Antibody side chains against an ascorbate-specific EIIA protein

The site on this target, the ascorbate-specific PTS system EIIA component from Faecalicoccus, mixes hydrophobic side chains with charges of both signs. A binder has to cover the greasy surface without leaving charged groups cut off from both water and a partner.

Target sequence: MGDCLFDSNTIQVMDHIDSLSEGIELGAKLLLDNGYTESSYSAALLRNFEEYGSKFMVSPFIILPHARPEQGVLKSGISIILLQQSFYYRECNEPIRLIVILAAQDSKTHLRYLKTLSEIFMNEQKLKRILSSHTKEQLYMELTDC

Starting antibody Fv: VH: QVQLQESGPGLVKPSETLSLTCTVSGFFIIAALLHWVRQAPGKGLEWLGVILLFGYAVYNTPFTSRLTISVDTSKNQFSLKLSSVTAADTAVYYCARSLLDEEFHWGQGTLVTVSS VL: EIVLTQSPDFQSVTPKEKVTITCRASQSVGSSLHWYQQKPDQSPKLLIKHASTLESGIPSRFSGSGSGTDFTLTINSLEAEDAATYYCQQDRSPRLTFGQGTKLEIK

The two are predicted to dock like this:
Amino acid sequence: MGDCLFDSNTIQVMDHIDSLSEGIELGAKLLLDNGYTESSYSAALLRNFEEYGSKFMVSPFIILPHARPEQGVLKSGISIILLQQSFYYRECNEPIRLIVILAAQDSKTHLRYLKTLSEIFMNEQKLKRILSSHTKEQLYMELTDC
Amino acid sequence: QVQLQESGPGLVKPSETLSLTCTVSGFFIIAALLHWVRQAPGKGLEWLGVILLFGYAVYNTPFTSRLTISVDTSKNQFSLKLSSVTAADTAVYYCARSLLDEEFHWGQGTLVTVSS
Amino acid sequence: EIVLTQSPDFQSVTPKEKVTITCRASQSVGSSLHWYQQKPDQSPKLLIKHASTLESGIPSRFSGSGSGTDFTLTINSLEAEDAATYYCQQDRSPRLTFGQGTKLEIK
Repeated sequence: MGDCLFDSNTIQVMDHIDSLSEGIELGAKLLLDNGYTESSYSAALLRNFEEYGSKFMVSPFIILPHARPEQGVLKSGISIILLQQSFYYRECNEPIRLIVILAAQDSKTHLRYLKTLSEIFMNEQKLKRILSSHTKEQLYMELTDC
Repeated sequence: QVQLQESGPGLVKPSETLSLTCTVSGFFIIAALLHWVRQAPGKGLEWLGVILLFGYAVYNTPFTSRLTISVDTSKNQFSLKLSSVTAADTAVYYCARSLLDEEFHWGQGTLVTVSS
Repeated sequence: EIVLTQSPDFQSVTPKEKVTITCRASQSVGSSLHWYQQKPDQSPKLLIKHASTLESGIPSRFSGSGSGTDFTLTINSLEAEDAATYYCQQDRSPRLTFGQGTKLEIK
């Protein structure tokens, strides 16, 4: 059952990106424009990316940028950008296809979101279907089991 | 409070598999990067590998053929298996966790001796 | 692989002196460089995080500086309990590396 961690308005499919900062900016904008975060959170995400680099790469294909709640989370939410073409970040050899930005109001919510994401992304068949999505609607259905 | 505790046999015979478990409390292992580090007697710290947030393991290059690191999220545990051990694998083994932009937390360490 | 090279490997020091230990990275690690103290038969203890931030409970005589490739740990007035081995460690990526260690002894 697709319980409501995901908002179709914060999910996007793109052909490619020219830099990982671009992908993070776009994912942050989805959260900002839909009332999940303030612009200060977007700035914090980019600063953290610059400081921590590929440490955000949390599994094959997936990068999980995040920042502390006090840096601008208004309500808890997740944005997801699926890339049709892999992006290779120079500090690691693994392709990036999913940019998943997590904005959680507190550590309990943060943990709940990570638990749900792990159930989805550790499922090899589910991850393959997610990565094979071509539209926002397909991606949303795979994330919510619809 | 974050706590990590290594457990497993203190003595392993050459050519066998060294197996250790790290039991964690105070956080869920899916919320952290989970590492194994070792230190041979009188030597420096040696990073063995990490489990990323969703269970994918990255290994230090010399160990890729012998090392398996895995996670059991239901038990809040992660483990190390190192095959074909020799006396050179005698060390104190530490589990540790790191978070984005937070400090590295170490377990207490457990000595494993490889001896016939 | 990011190689961390510490200097010196060993130093014999007099109490109250200023001690400087350096760590040089083979490529930039930004501020993702941390300093640990390890005493015999103990696990490593974090002293300085993110190049210059003093960990809670660590005496103010310890300080860290640097960014990018060149980092320094300073002990401004060495005390007897500071005899230990010191390690730098980077986590710019999940693939960690440690410096080879610097052993400090009291004269």

All structures and outcomes here are computed, and none is measured. Numbering runs sequentially along each chain and follows no antibody scheme. Binder residues are marked heavy or light, and all others belong to the target.

The first mutant pairs heavy I29L with light P94E. Heavy Ile29 has no consistent target contact, and light Pro94 grazes Ser54 and Met57. With these swaps, the binder is predicted to end up binding far worse. No reliable pose emerges, so contacts cannot explain the loss, and the starting design stays.

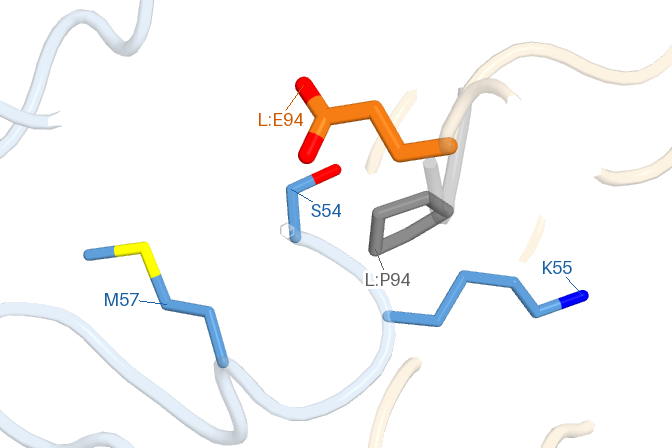
Light P94E near Ser54, Lys55 and Met57, with the old side chain gray, the new one orange and target residues blue. Only one of the repeated predictions is pictured each time, with dashes for its possible hydrogen bonds; some don't hold up in repeat predictions, and the text doesn't count them.

Heavy L33D replaces a leucine resting on Lys55, while heavy D101E lengthens an aspartate that touches Tyr52 and forms a salt bridge with Arg68. Between the running best and this mutant, neither is predicted to be the better binder, and the swaps are dropped. Heavy Glu101 keeps both partners, while heavy Asp33 finds none, which suggests that proximity to a lysine does not ensure pairing.

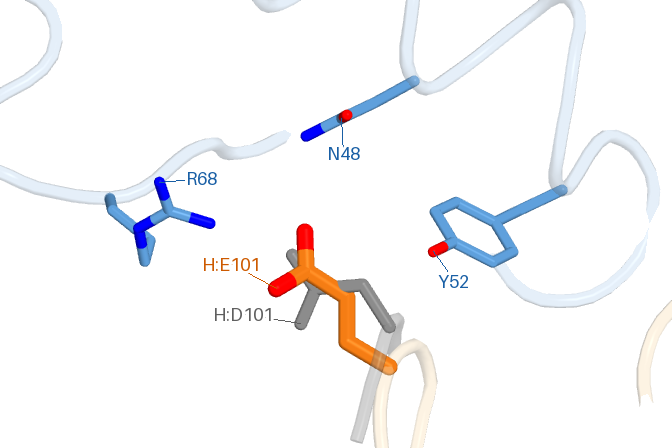
Heavy D101E beside Asn48, Tyr52 and Arg68.

Heavy L53P comes with light P94L. Heavy Leu53 lies against Val58 and shares a backbone hydrogen bond with it, while light Pro94 only brushes the target. The pair leaves the predicted hold tighter, and both swaps carry forward. Heavy Pro53 loses the hydrogen bond but keeps the packing, light Leu94 reaches Ser54, and heavy Leu52 gains Met57. Added packing or a stiffer CDR-H2 may outweigh the contacts lost elsewhere.

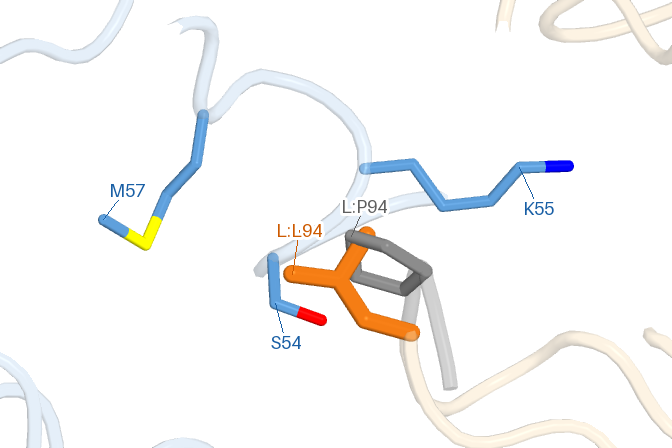
Light P94L beside Ser54, Lys55 and Met57.

Heavy Y56V removes a ring lying on Ser59 and Pro60. Its companion, light R92E, replaces an arginine that pairs with Glu91 and hydrogen bonds to the backbones of Glu50 and Glu51. The binder ends up with far worse predicted binding and no dependable pose. An acid among target glutamates is plausibly repelled, though the lost ring may also matter.

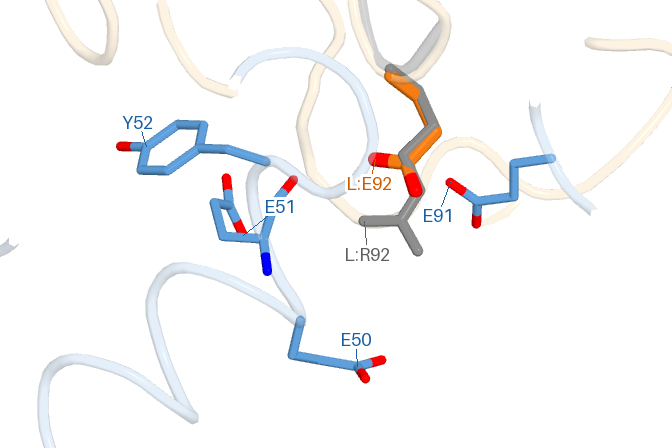
Light R92E, laid onto the earlier design's pose, near Glu50, Glu51, Tyr52 and Glu91.

Next come heavy F54A and L100N. Heavy Phe54 nestles among Val58, Leu117, Ser118, Phe121 and Met122, and heavy Leu100 touches Tyr52, Lys55, Phe56 and His66. Of the two designs, the running best is by far the better predicted binder. Heavy Ala54 retains a backbone bond to Val58 but packs only against Ser59 and Ser118, and heavy Asn100 loses Lys55 and His66. Reduced hydrophobic burial at either position is the likely cost.

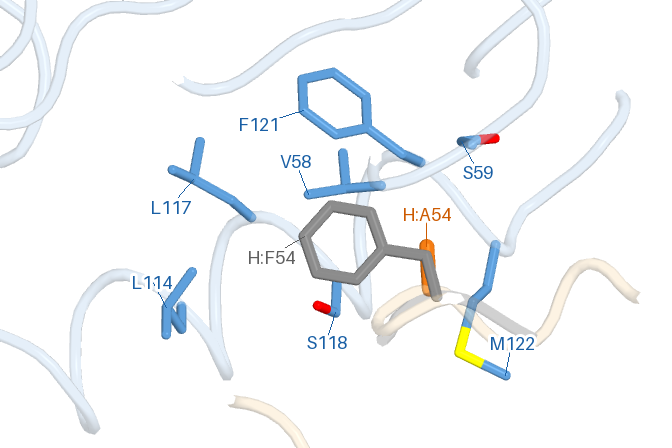
Heavy F54A among Val58, Leu117, Ser118, Phe121 and Met122.

Heavy L33Y and P53A change a leucine that now skims Lys55 and a proline resting on Val58. They leave the modelled hold about as it was and are not kept. Heavy Tyr33 lies against Lys55 and hydrogen bonds to its backbone, heavy Ala53 still meets Val58, and heavy Ile30 loses Leu111. Gains and losses may cancel.

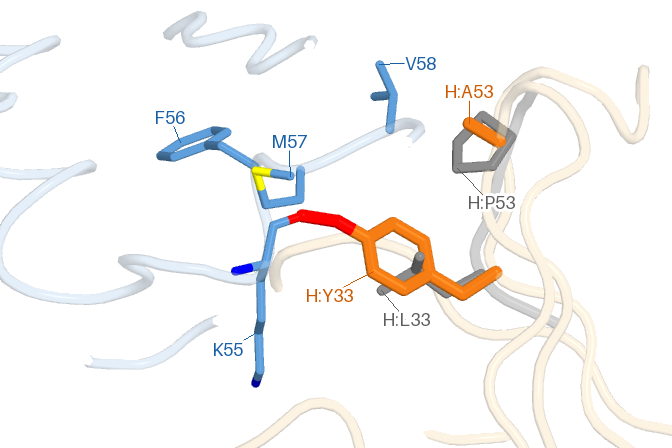
Heavy L33Y and P53A along Lys55, Phe56, Met57 and Val58.

Heavy F28Y adds a hydroxyl to the ring touching Leu111, and heavy P53V replaces the proline on Val58. Here the binder is expected to end up binding worse. Both new residues keep those partners, and heavy Ile30 loses Leu111 just as in the previous, neutral mutant, so the contacts do not explain the decline.

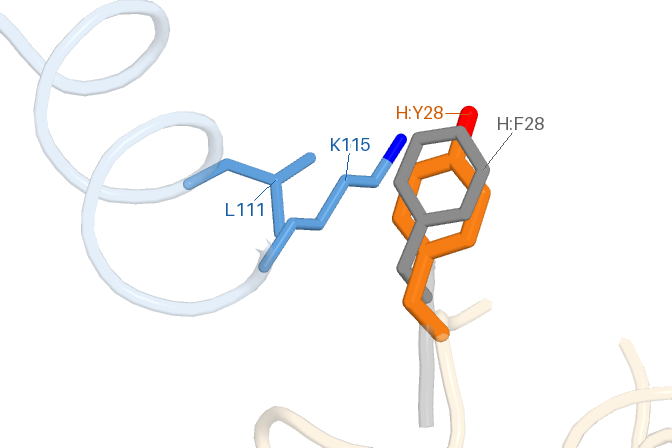
Heavy F28Y beside Leu111 and Lys115.

Heavy L100P alters the CDR-H3 leucine on Tyr52, Lys55, Phe56 and His66, and light S93T alters a serine with no lasting contact. Of the two designs, the mutant is the better predicted binder and becomes the running best. Heavy Pro100 packs against Lys55 and Phe56, and its backbone hydrogen bonds to Lys55. Light Thr93 reaches Glu91. Proline may preorganize the loop, but either swap could supply the gain.

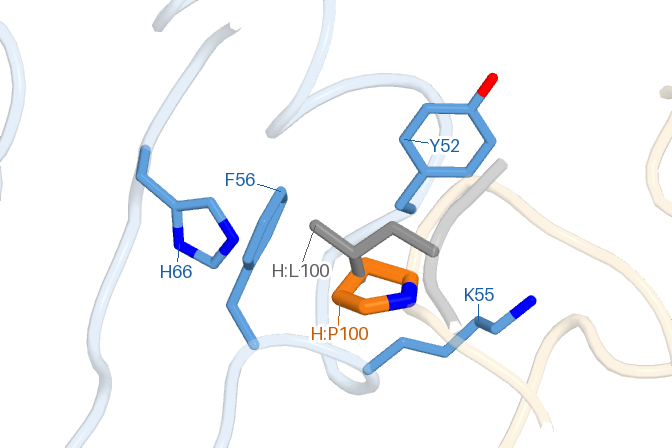
Heavy L100P among Tyr52, Lys55, Phe56 and His66.

Heavy P100D replaces that proline on Lys55 and Phe56, while light H50R replaces a histidine against Glu51 and Tyr52. Together they leave the computed hold looser. Heavy Asp100 hydrogen bonds to His66 and light Arg50 pairs with Glu51, but heavy Asp101 loses its bridge to Arg68. The new bonds may not repay the cost of stripping water from a charge beside aromatic rings.

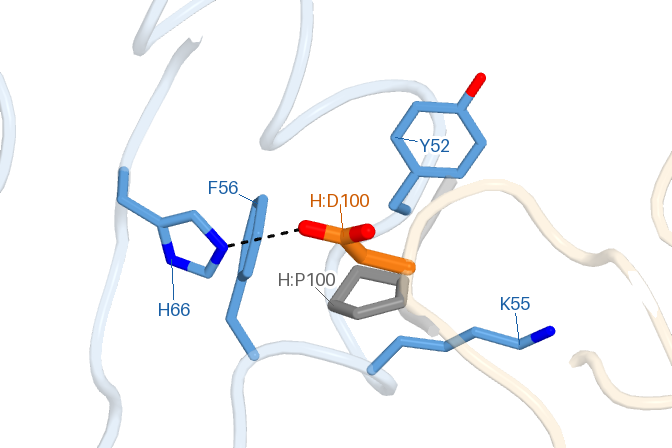
Heavy P100D among Tyr52, Lys55, Phe56 and His66.

Heavy P100M exchanges the same proline, and light L94F enlarges the leucine on Ser54. The binder is predicted to end up binding about as well as before, so the running best stands. Heavy Met100 covers Tyr52, Phe56 and His66, and light Phe94 spreads over Ser54, Met57 and Cys92. Broader packing perhaps only offsets the lost backbone bond to Lys55.

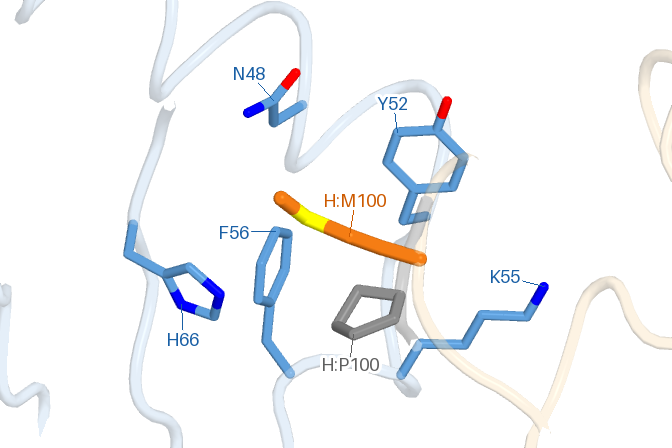
Heavy P100M near Asn48, Tyr52, Lys55, Phe56 and His66.

Light D91N and R92G both fall in CDR-L3, where light Asp91 forms a salt bridge with Lys55 and light Arg92 now lies against the like-charged Arg90. Of the two designs, the running best is predicted to bind far better. Light Asn91 hydrogen bonds to Lys55 without pairing charges, light Gly92 makes no stable contact, and light Leu94 leaves Ser54. The missing salt bridge and a floppier loop are both plausible causes.

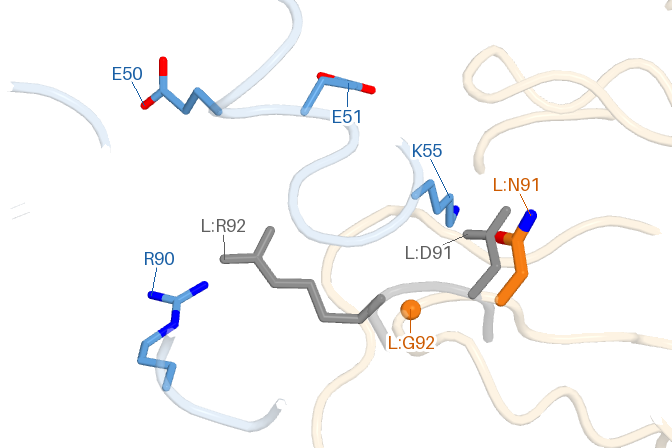
Light R92G and D91N near Glu50, Glu51, Lys55 and Arg90.

Heavy P53Y and F54V change the proline on Val58 and the ring that reaches Leu117, Phe121 and Met122. They leave the predicted hold far looser. There is no trustworthy pose to inspect, although the result fits the earlier loss in which heavy Phe54 also shrinks.

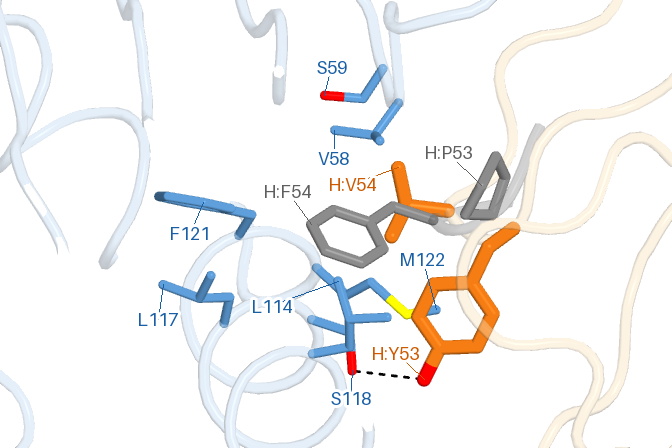
Heavy F54V and P53Y near Val58, Leu114, Leu117, Phe121 and Met122.

Heavy F28E replaces the ring on Leu111, and heavy D101M replaces the aspartate that touches Tyr52 and pairs with Arg68. The binder ends up with better predicted binding, and both swaps are kept. Heavy Glu28 still touches Leu111, heavy Met101 lies against Asn48, Tyr52 and Phe56, and heavy Pro100 gains His66. Covering this aromatic patch may be worth more than the salt bridge, though neither swap is tested alone.

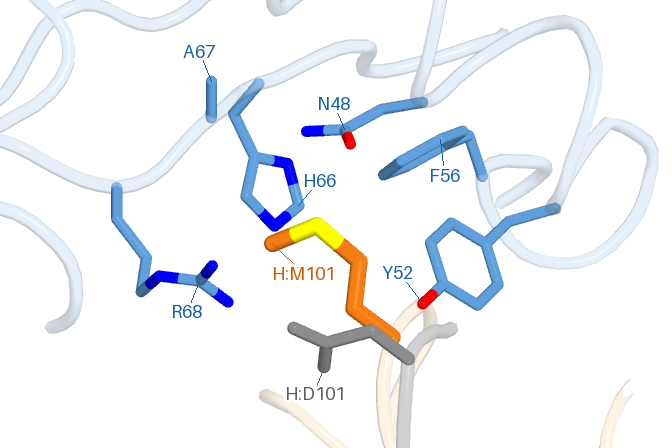
Heavy D101M among Asn48, Tyr52, Phe56, His66, Ala67 and Arg68.

Heavy P53M changes the proline on Val58, and heavy Y56L changes a tyrosine that touches Pro60 and hydrogen bonds to Glu94. Between this mutant and the running best, the better modelled binder is the running best. Heavy Met53 adds Leu114, but heavy Leu56 keeps only Pro60 and heavy Leu52 loses Met57. Losing the tyrosine's reach or the proline's rigidity could be responsible.

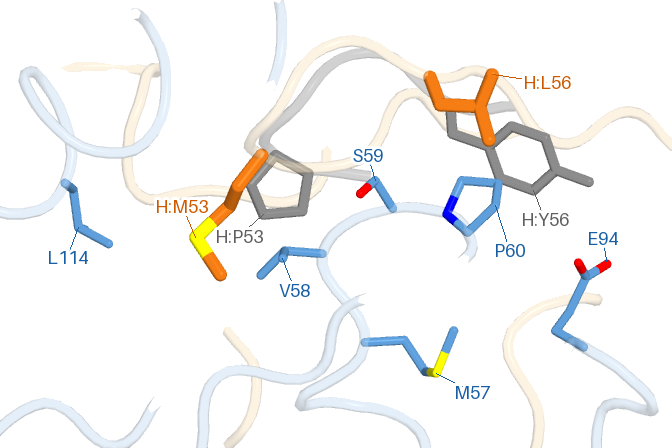
Heavy Y56L and P53M near Met57, Val58, Pro60, Glu94 and Leu114.

Heavy L33Q replaces the leucine grazing Lys55. Light R92K replaces an arginine that sits near Arg90 and bonds to Ser54 through its backbone. The pair leaves the predicted hold tighter and carries forward. Heavy Gln33 packs against Lys55 and hydrogen bonds to the backbones of Ser54 and Met57. Light Lys92 keeps the Ser54 bond and rests on Glu91, no longer close to Arg90. New hydrogen bonds and reduced repulsion may both contribute.

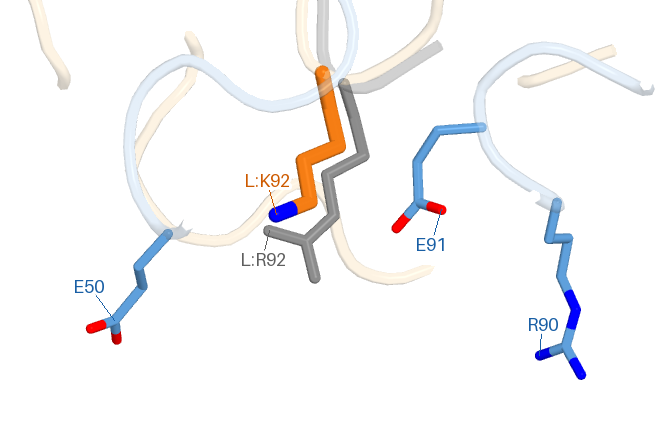
Light R92K near Glu50, Arg90 and Glu91.

Heavy S98G removes a side chain that scarcely meets Lys55, and light L94I reshapes a leucine that now touches Cys92 and shares a backbone bond with Glu91. The binder is predicted to end up binding worse, and neither swap is kept. Light Ile94 trades those contacts for Ser54 and Met57, and heavy Glu102 loses a salt bridge with Arg68. Either swap may shift its loop, as glycine and isoleucine both alter backbone preferences.

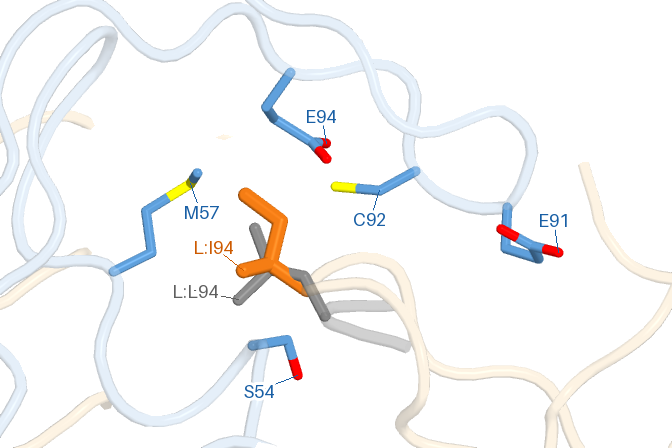
Light L94I near Ser54, Met57, Glu91, Cys92 and Glu94.

The overall best design carries heavy F28E, L33Q, L53P, L100P and D101M with light R92K, S93T and P94L. It is predicted to bind far better than the start, with a confidently modelled interface.

Its sequence: VH: QVQLQESGPGLVKPSETLSLTCTVSGFEIIAAQLHWVRQAPGKGLEWLGVILPFGYAVYNTPFTSRLTISVDTSKNQFSLKLSSVTAADTAVYYCARSLPMEEFHWGQGTLVTVSS VL: EIVLTQSPDFQSVTPKEKVTITCRASQSVGSSLHWYQQKPDQSPKLLIKHASTLESGIPSRFSGSGSGTDFTLTINSLEAEDAATYYCQQDKTLRLTFGQGTKLEIK

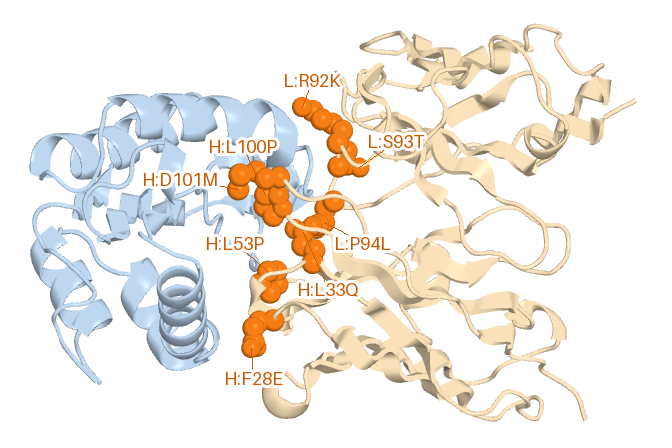
The whole final complex, with the target pale blue, the binder pale orange and side chains that differ from the start as orange spheres.

The predictions favor a large hydrophobic ring at heavy 54, seated among Val58, Leu117, Phe121 and Met122 and flanked by heavy Pro53 and heavy Tyr56. They favor nonpolar residues at heavy 100 and 101, here proline and methionine, over Tyr52, Phe56 and His66, with heavy Glu102 pairing with Arg68. Around Lys55, they favor an acid at light 91 for its charge and glutamine at heavy 33 for the neighboring target backbone. Lysine, threonine and leucine at light 92 to 94 suit the edge formed by Glu91 and Cys92.

Because every mutant carries two swaps, these preferences remain inferences. The predictions argue against shrinking heavy Phe54 or heavy Tyr56, placing asparagine or aspartate at heavy 100, neutralizing light Asp91, putting glycine at light 92, and adding an acid at light 92 or 94.